Side-chain replacements in an antibody Fv directed at a core-binding domain protein

The target was a core-binding (CB) domain-containing protein from Kiritimatiellales: MAKEHVKRKMSGKEQVFWGKYAEKLAKYGVSGRNAEWHVRRAQEFVYGLDGLKLNAVSSAYLDSYLDVLGRTPGFKVWQLRQVIYALRILFLEMTELDWPAAYDWKKGSGRLIRHFGIQLPWQAVF

The starting binder was an antibody Fv: VH: QVQLVQSGAEVKKPGSSVKVSCKASGGDFSRHRVSWVRQAPGQGLEWMGGIIPLVDITNYAQKFQGRVTITADESTSTAYMELSSLRSEDTAVYYCARRDPDDDPSMTGLSVWGQGTLVTVSS VL: AIRMTQSPSSVSASVGDRVTITCRASQGVVIFFAWYQQKPGRAPKLLISTGNKRPSGVPSRFSGGGSGRGFTLTISSLQLEDFATYYCQQSLGLFSTFGQGTKVEIK

Folding the sequences together gives this model.
């Protein structure tokens, strides 16, 4: 009910965009409830830009966004990992930007270690 | 023209709750964050949290986590902020604010503010 | 959370004076930044947006400076209507923080 109501309020372009994103998630093996959470994380980022266009986002903005989340009390390791995965797919598959291909997505792994004080296997991040 | 109109002043007892409404007109309600900011007498501005109505995504400042609930009703273009377990320190003017959707997309910041709602918490 | 520290807390000045207010973030690199003016009994008014942009209708005597973690608001020639309290703000997607404010008073 609520999800159907929200979908009907989205523009045709928005529905196409998020539909394509969901298809890309499936390509990366992300499905079901996990895919719903990835979409939510990507939407938090995109609609949180508050008028700034996604193709205008810098790597410095992304660095700051992840730093804030990693320092947020109550924000758990799995949530930050989920954000990193969701945003990597968003930037690589849904933007025309060049910098995402060269971005150090493993740097988010260092944020997890620094903020939570635990050693994580590097493969667990990606 | 984008406008935010808030509900009227309230006098509350300690331990009770208050719910302030913020009705938007003249622009896209659903896609832009509605922020809540309070100001105690003689004090500065304090960001409390916000909501993105289209996707029902909320975020709260740590200080208010557990006591504040921010909601939105898209059918009436109205956001709400509810603050529970009120104390005398919660006496403040409560504002809702957002960007003007007609502004240049690169123009960030809270360009549209409600008139403010005074909440007085006293015995 | 990022703390935004303004200085000075207050300044006494005369009409025609040049006034500079600073704001510094405790950590990180601030991406979205704004300055607000507030007069007693009124809601804040946006003066300067990200990129030190001035909204339509804000006088050119108001200018912003800085980037990263250190920012300034300059009033090049203070007018009578500029006696007010000024706040900085950072925003990053989900969260926001205001500075504690700077009161500009008549000397």
């Amino acid at each position: 009910m609520a999800k159907e109501h929200v979908k009907r309020k989205m523009s045709g372009k928005e529905q196409v965009f998020w539909g394509k994103y969901a298809e890309k998630l499936a390509k990366y093996g992300v499905s079901g409830r996990n895919a719903e959470w990835h979409v939510r994380r990507a939407q938090e980022f995109v609609y949180g830009l508050d008028g700034l266009k996604l193709n205008a986002v810098s790597s410095a903005y992304l660095d700051s966004y992840l730093d804030v989340l990693g320092r947020t009390p109550g924000f758990k390791v799995w949530q930050l990992r989920q954000v990193i995965y969701a945003l990597r797919i968003l930037f690589l598959e849904m933007t025309e930007l060049d910098w995402p291909a060269a971005y150090d997505w493993k740097k988010g792994s260092g944020r997890l270690i620094r903020h939570f004080g635990i050693q994580l296997p590097w493969q667990a991040v990606f | 023209q984008v406008q935010l109109v808030q509900s009227g002043a309230e006098v509350k007892k300690p331990g009770s709750s208050v719910k302030v409404s913020c009705k938007a007109s003249g622009g896209d309600f659903s896609r832009h964050r509605v922020s809540w900011v309070r100001q105690a007498p003689g004090q500065g501005l304090e960001w409390m949290g916000g909501i993105i109505p289209l996707v029902d995504i909320t975020n709260y400042a740590q200080k208010f986590q557990g006591r504040v609930t921010i909601t939105a009703d898209e059918s009436t273009s109205t956001a709400y902020m509810e603050l529970s377990s009120l104390r005398s320190e919660d006496t403040a003017v409560y504002y809702c604010a957002r960007r003007d959707p007609d502004d240049d997309p690169s123009m960030t910041g809270l360009s549209v503010w409600g008139q403010g709602t005074l909440v007085t918490v006293s015995s | 959370a990022i703390r935004m520290t303004q200085s000075p807390s207050s300044v006494s000045a005369s009409v025609g004076d040049r006034v500079t207010i600073t704001c510094r973030a405790s950590q990180g690199v601030v991406i979205f930044f704004a300055w607000y003016q507030q007069k007693p009994g009124r809601a804040p008014k946006l003066l300067i947006s990200t990129g030190n942009k001035r909204p339509s209708g804000v006088p050119s005597r108001f200018s912003g400076g800085g980037s990263g973690r250190g920012f300034t608001l300059t009033i090049s020639s203070l007018q009578l209507e500029d006696f007010a309290t000024y706040y900085c703000q950072q925003s990053l997607g989900l969260f926001s923080t205001f500075g504690q404010g700077t009161k500009v008073e008549i000397k």

Residues are numbered sequentially along each chain; binder residues carry VH or VL, and all others belong to the target. The site spanned helical residues, including E14, Y47, Y61, Y65 and V68, and loop residues such as K9, M10 and D50. VH lay mainly against K9, M10, E14 and the stretch from Q43 to D50, while VL covered L52 and the region from A60 to T72.

All structures and changes in binding were computed, and none was checked by experiment. Each variant was made from, and compared with, the best design so far, called the reference.

The first replacement was VH L54I, in CDR-H2, where the leucine rested against K9, M10 and Y47. By the model's reckoning, the variant bound about as well as the reference, which was retained. Isoleucine kept M10 and Y47 but lost K9, suggesting that a similarly sized aliphatic side chain could do much the same job.

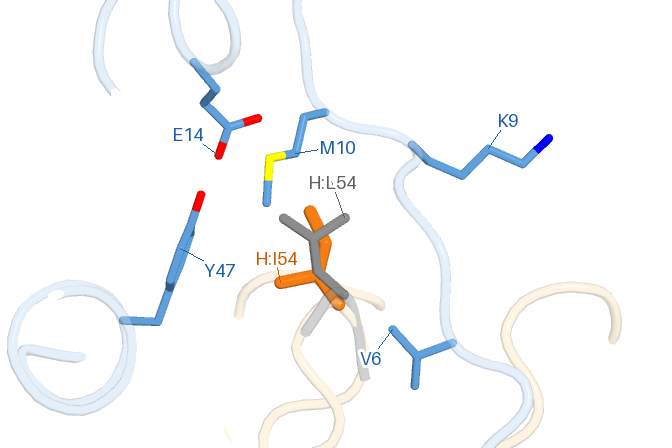
VH L54I beside K9, M10 and Y47, with the old side chain in gray, the new one in orange and target residues in blue. Here and below, any dashes link polar atoms that lie close in one sampled model; the description keeps to bonds found in a majority of the models.

VH L54S + V55P altered the same leucine and its neighbor, a valine that touched Y47. The pair was predicted to hurt binding and was dropped. Proline still met Y47, but serine only grazed K9, and VH H32 and VH R99 lost contacts with D50. Either the loss of nonpolar surface or proline's constraint on the loop could have been responsible.

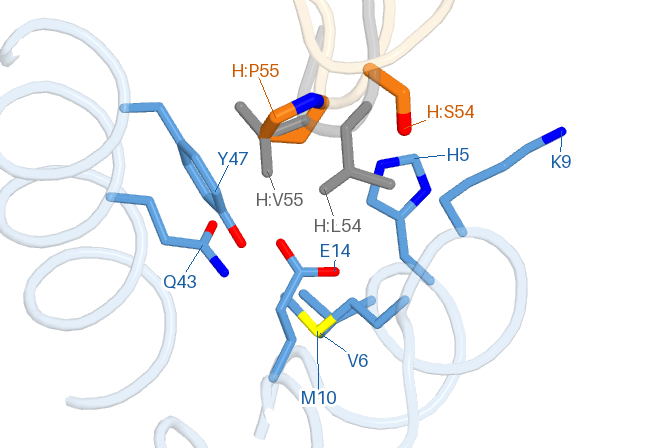
VH L54S + V55P near K9, M10, Q43 and Y47.

VH R31Y replaced a CDR-H1 arginine that lay against E14, formed a salt bridge with it and hydrogen-bonded to the backbone of K9. This made the Fv bind worse in the prediction, and arginine stayed. No reliable binding geometry emerged, so new contacts could not be assigned, but an uncharged tyrosine could not have preserved the salt bridge.

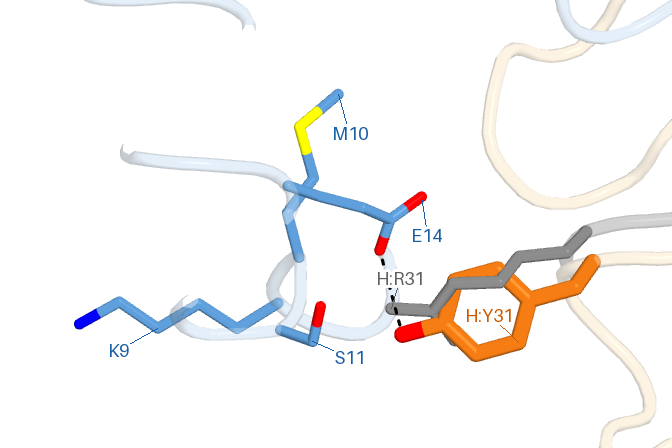
VH R31Y near K9, M10, S11 and E14.

VH L54Y put an aromatic ring in place of the leucine contacting K9, M10 and Y47. The model rated the variant a weaker binder, and it was set aside. Tyrosine touched the same residues, while nearby VH I57 lost Q43. The ring may have fitted less comfortably and shifted the loop.

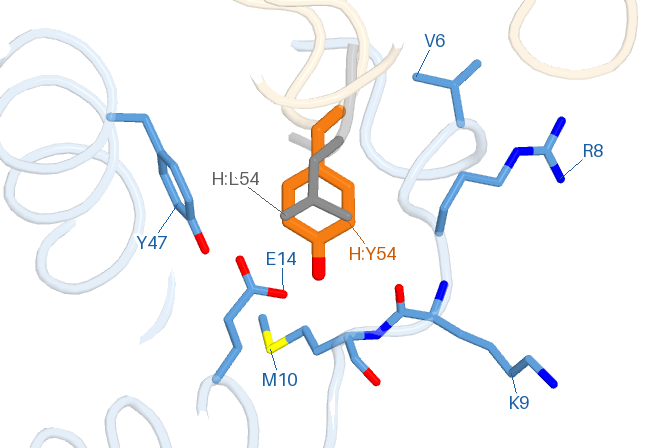
VH L54Y among K9, M10, E14 and Y47.

VH V55L lengthened the CDR-H2 valine whose only partner was Y47. The replacement appeared to help predicted binding, and this variant became the reference. Leucine reached M10 and Q43 as well as Y47, and its backbone hydrogen-bonded to R40. Although VH L54 gave up M10 and VH I57 gave up Q43, the longer side chain probably filled the space between these target residues more effectively.

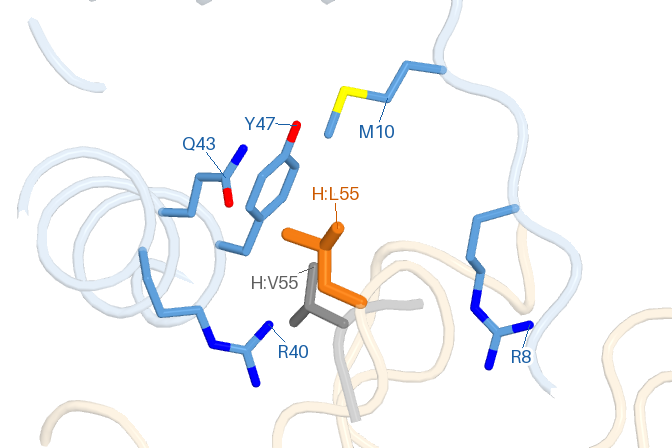
VH V55L with M10, R40, Q43 and Y47.

VH R31F + VL I31V changed the arginine paired with E14 and a CDR-L1 isoleucine resting on A60 and Y61. Together they made modelled binding far worse, and neither was kept. The complex could not be placed with confidence. Losing the positive charge was a plausible cause, as with tyrosine, but the shorter VL side chain may also have contributed.

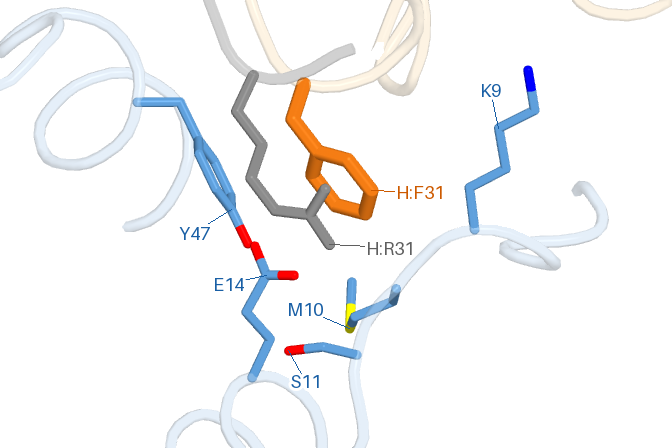
VH R31F, from the double variant, near K9, M10, E14 and Y47.

VH L54W enlarged the leucine, which in this reference lay against R8 and Y47 and hydrogen-bonded to R8 through its backbone. The variant was computed to be a weaker binder and was discarded. Tryptophan spread over V6, K9, M10 and Y47, but the R8 interactions disappeared and VH L55 lost Q43. Like tyrosine, it seemed to disturb a neighbor, and its wider reach did not compensate.

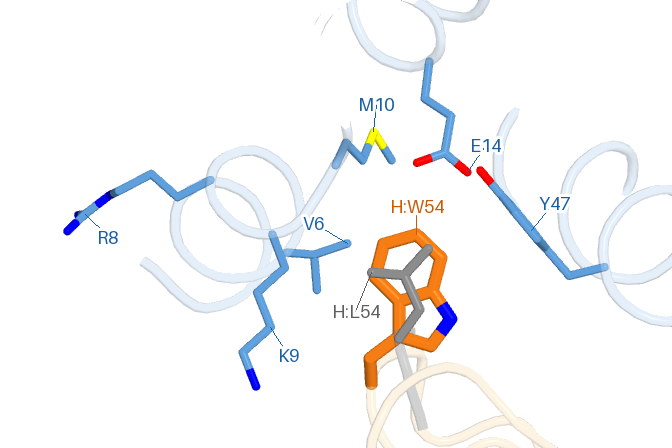
VH L54W with V6, R8, K9, M10 and Y47.

VH R31K exchanged the arginine bridging to E14 for another basic residue. The exchange seemed to hurt binding in the model, so the reference stood. Lysine still formed the salt bridge, which suggested that charge alone was insufficient. Arginine's flat guanidinium group, with its several hydrogen-bond donors, may have suited the site better.

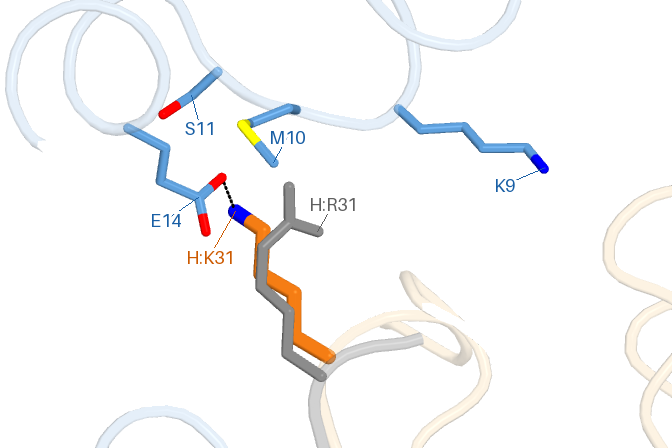
VH R31K beside K9, S11 and E14.

VH P53G + L54T replaced adjacent CDR-H2 residues whose backbones both hydrogen-bonded to R8; the leucine also touched R8 and Y47. The pair made the Fv bind far worse by prediction and was abandoned. No dependable model of the complex resulted. Glycine could have loosened the loop and threonine offered less nonpolar surface, but their effects could not be separated.

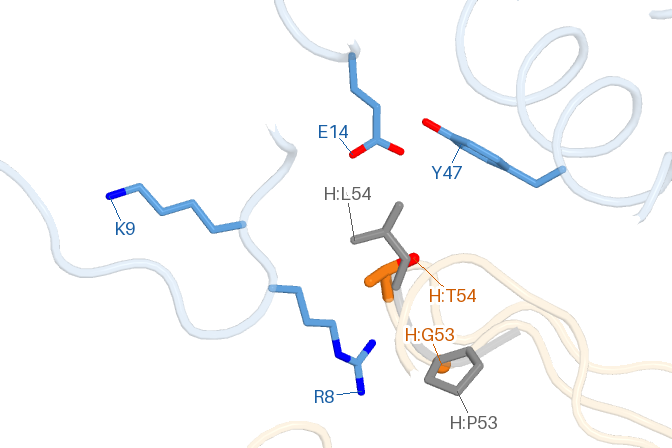
VH P53G + L54T near R8, K9, E14 and Y47.

VH R99S shortened a CDR-H3 arginine that lay against D50. The model judged this variant a much weaker binder, and it was not pursued. Serine scarcely reached D50. The likely cost was the removal of a long, positively charged side chain from beside an acidic one.

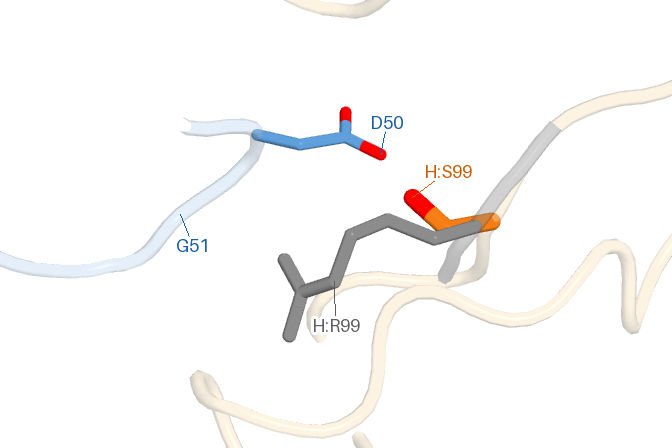
VH R99S next to D50 and G51.

VL I31F enlarged the isoleucine on A60 and Y61. The change seemed not to matter for predicted binding, and isoleucine was retained. Phenylalanine kept both partners and added S64, while the backbone of VL V29 lost its hydrogen bond to S64. The position apparently had room for a ring, with gains and losses roughly balancing.

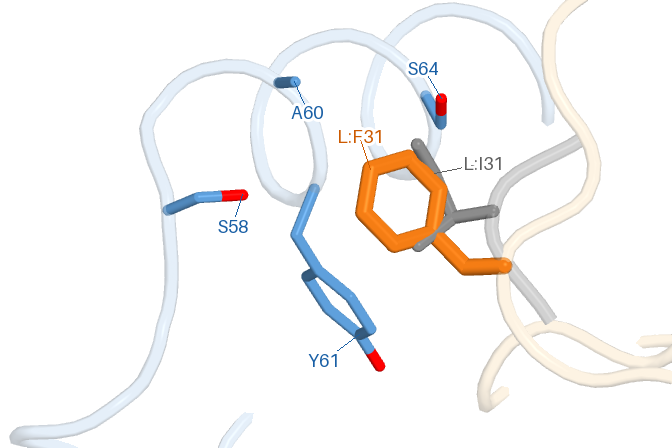
VL I31F with A60, Y61 and S64.

VH I52M replaced a CDR-H2 isoleucine in contact with Y47. It made computed binding far worse and was rejected. Methionine still touched Y47, but VH L54 lost that residue and picked up V6. The branched, less flexible isoleucine may have helped organize the loop around the tyrosine, although the contacts alone hardly explained so large an effect.

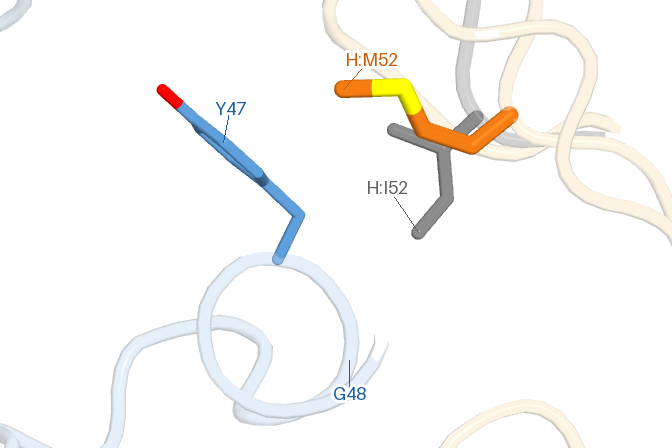
VH I52M beside Y47 and G48.

VL L92I altered a CDR-L3 leucine set among Y61, S64, Y65 and V68. By the model's estimate, the variant was a stronger binder, and it became the reference, carrying VH V55L with it. Isoleucine had the same partners, and elsewhere the backbone of VH R33 gained a hydrogen bond to D50. Branching closer to the main chain may have suited this helical surface, but the local contacts did not show why.

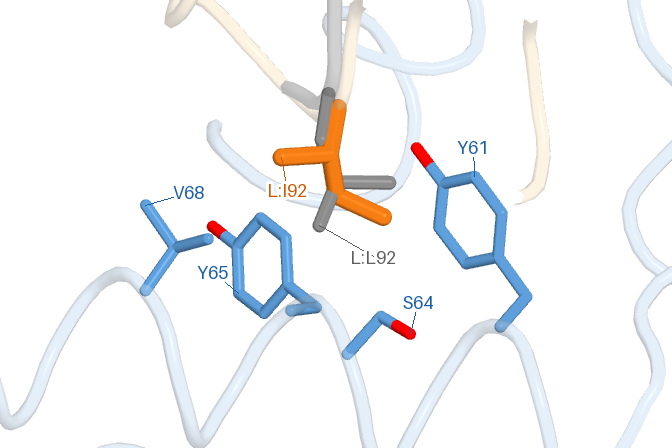
VL L92I among Y61, S64, Y65 and V68.

VH R99F substituted a ring for the arginine lying against D50. This was predicted to hurt binding, and arginine was kept. Phenylalanine touched D50 and G51, but VH H32 and VH R33 both lost their hydrogen bonds to D50. Taken with the serine variant, this suggested that bulk could only partly stand in for arginine's charge and hydrogen bonding.

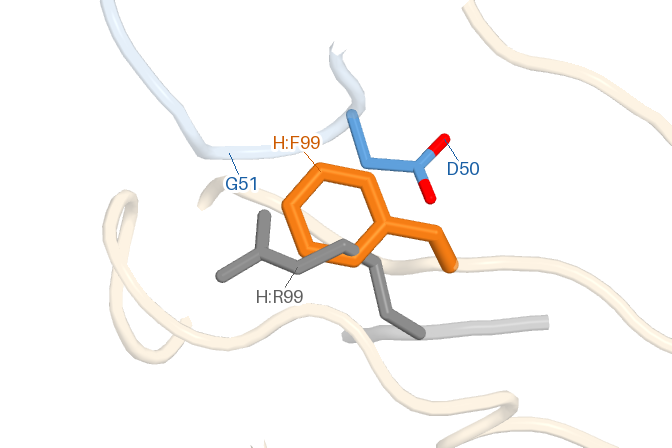
VH R99F next to D50 and G51.

VH D56E extended a CDR-H2 aspartate that only brushed K3 and R40. The Fv was expected to bind no differently, and the reference was unchanged. Glutamate made only glancing contact with R40. Both acids probably sat too far toward the edge of the interface for their length to matter.

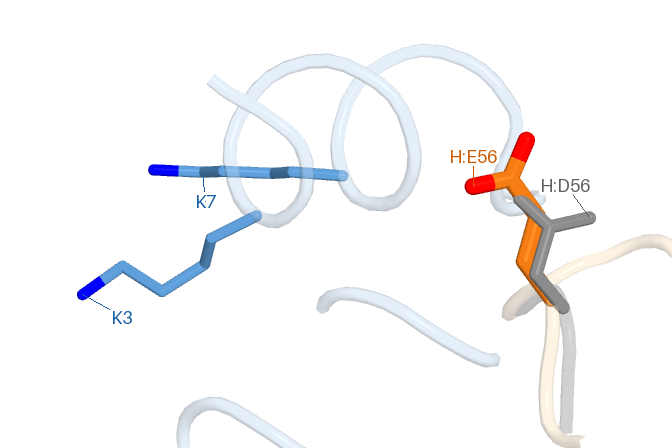
VH D56E near K3 and K7.

VH T108G + VL F32M combined a change at a CDR-H3 threonine, which had no persistent target contact, with one at a CDR-L1 phenylalanine touching L52 and Y61. The model made this variant a stronger binder, and it became the reference. Glycine stayed clear of the target and methionine touched only Y61, but VH P105 now rested on G51 and L52, and VH R99 formed a salt bridge with D50. A more flexible CDR-H3, room vacated by the ring, or both may have let the loop settle closer. Neither replacement was tested alone.

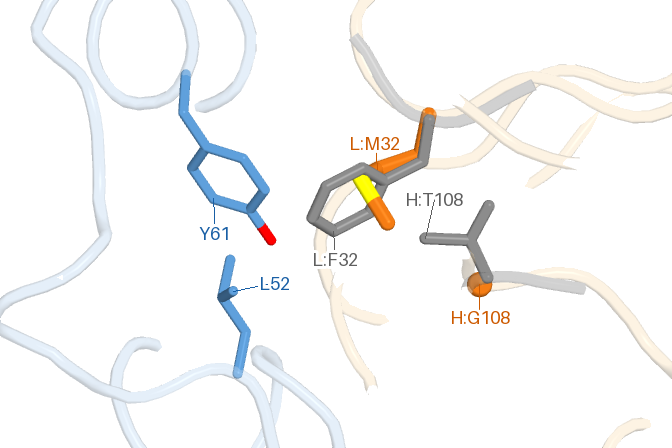
VH T108G + VL F32M with L52 and Y61.

VH M107P + VL F33L changed residues in CDR-H3 and CDR-L1, neither of which touched the target consistently. The pair seemed to make little difference to predicted binding and was not adopted. Proline reached G51 and L52, while the leucine remained out of contact. VH H32 and VH R33 lost hydrogen bonds to D50 and VH L55 traded M10 for V6, so the new packing may simply have offset losses.

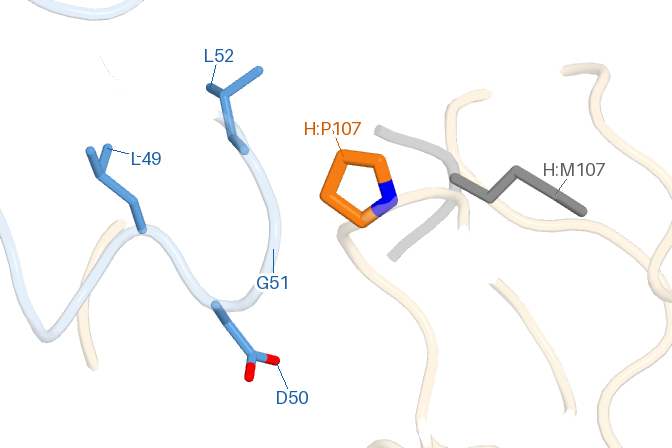
VH M107P, from the double variant, beside D50, G51 and L52.

The best design thus carried VH V55L + VH T108G + VL F32M + VL L92I. It was predicted to bind far better than the starting Fv, with a confidently modelled interface.

Its sequence was: VH: QVQLVQSGAEVKKPGSSVKVSCKASGGDFSRHRVSWVRQAPGQGLEWMGGIIPLLDITNYAQKFQGRVTITADESTSTAYMELSSLRSEDTAVYYCARRDPDDDPSMGGLSVWGQGTLVTVSS VL: AIRMTQSPSSVSASVGDRVTITCRASQGVVIMFAWYQQKPGRAPKLLISTGNKRPSGVPSRFSGGGSGRGFTLTISSLQLEDFATYYCQQSIGLFSTFGQGTKVEIK

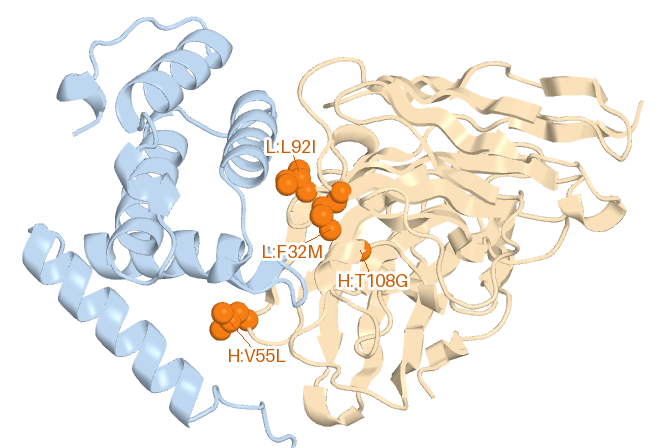
The final complex, with the target in pale blue, the binder in pale orange and side chains that differ from the start as orange spheres.

The predictions favored a binder that met the target's acidic residues with arginine and its tyrosines with well-fitted nonpolar side chains. VH R31 paired with E14, while VH R99 and VH R33 formed salt bridges with D50, supported by a hydrogen bond from VH H32. Around Y47, the preferred set was aliphatic: isoleucine at VH 52, leucine or isoleucine at VH 54, and leucine at VH 55 to reach M10 and Q43. On the Y61 helix, the model preferred isoleucine at VL 92 and accepted isoleucine or phenylalanine at VL 31. Glycine at VH 108 and methionine at VL 32 were favored as a pair, with VH P105 then lying on G51 and L52.

The predictions argued against replacing VH R31, even with lysine, or VH R99 with serine or phenylalanine. They also disfavored methionine at VH 52, aromatic rings at VH 54, and paired CDR-H2 changes that put a small polar residue at VH 54 beside a new glycine or proline. Extra contacts tended to bring no predicted gain when neighboring residues lost theirs.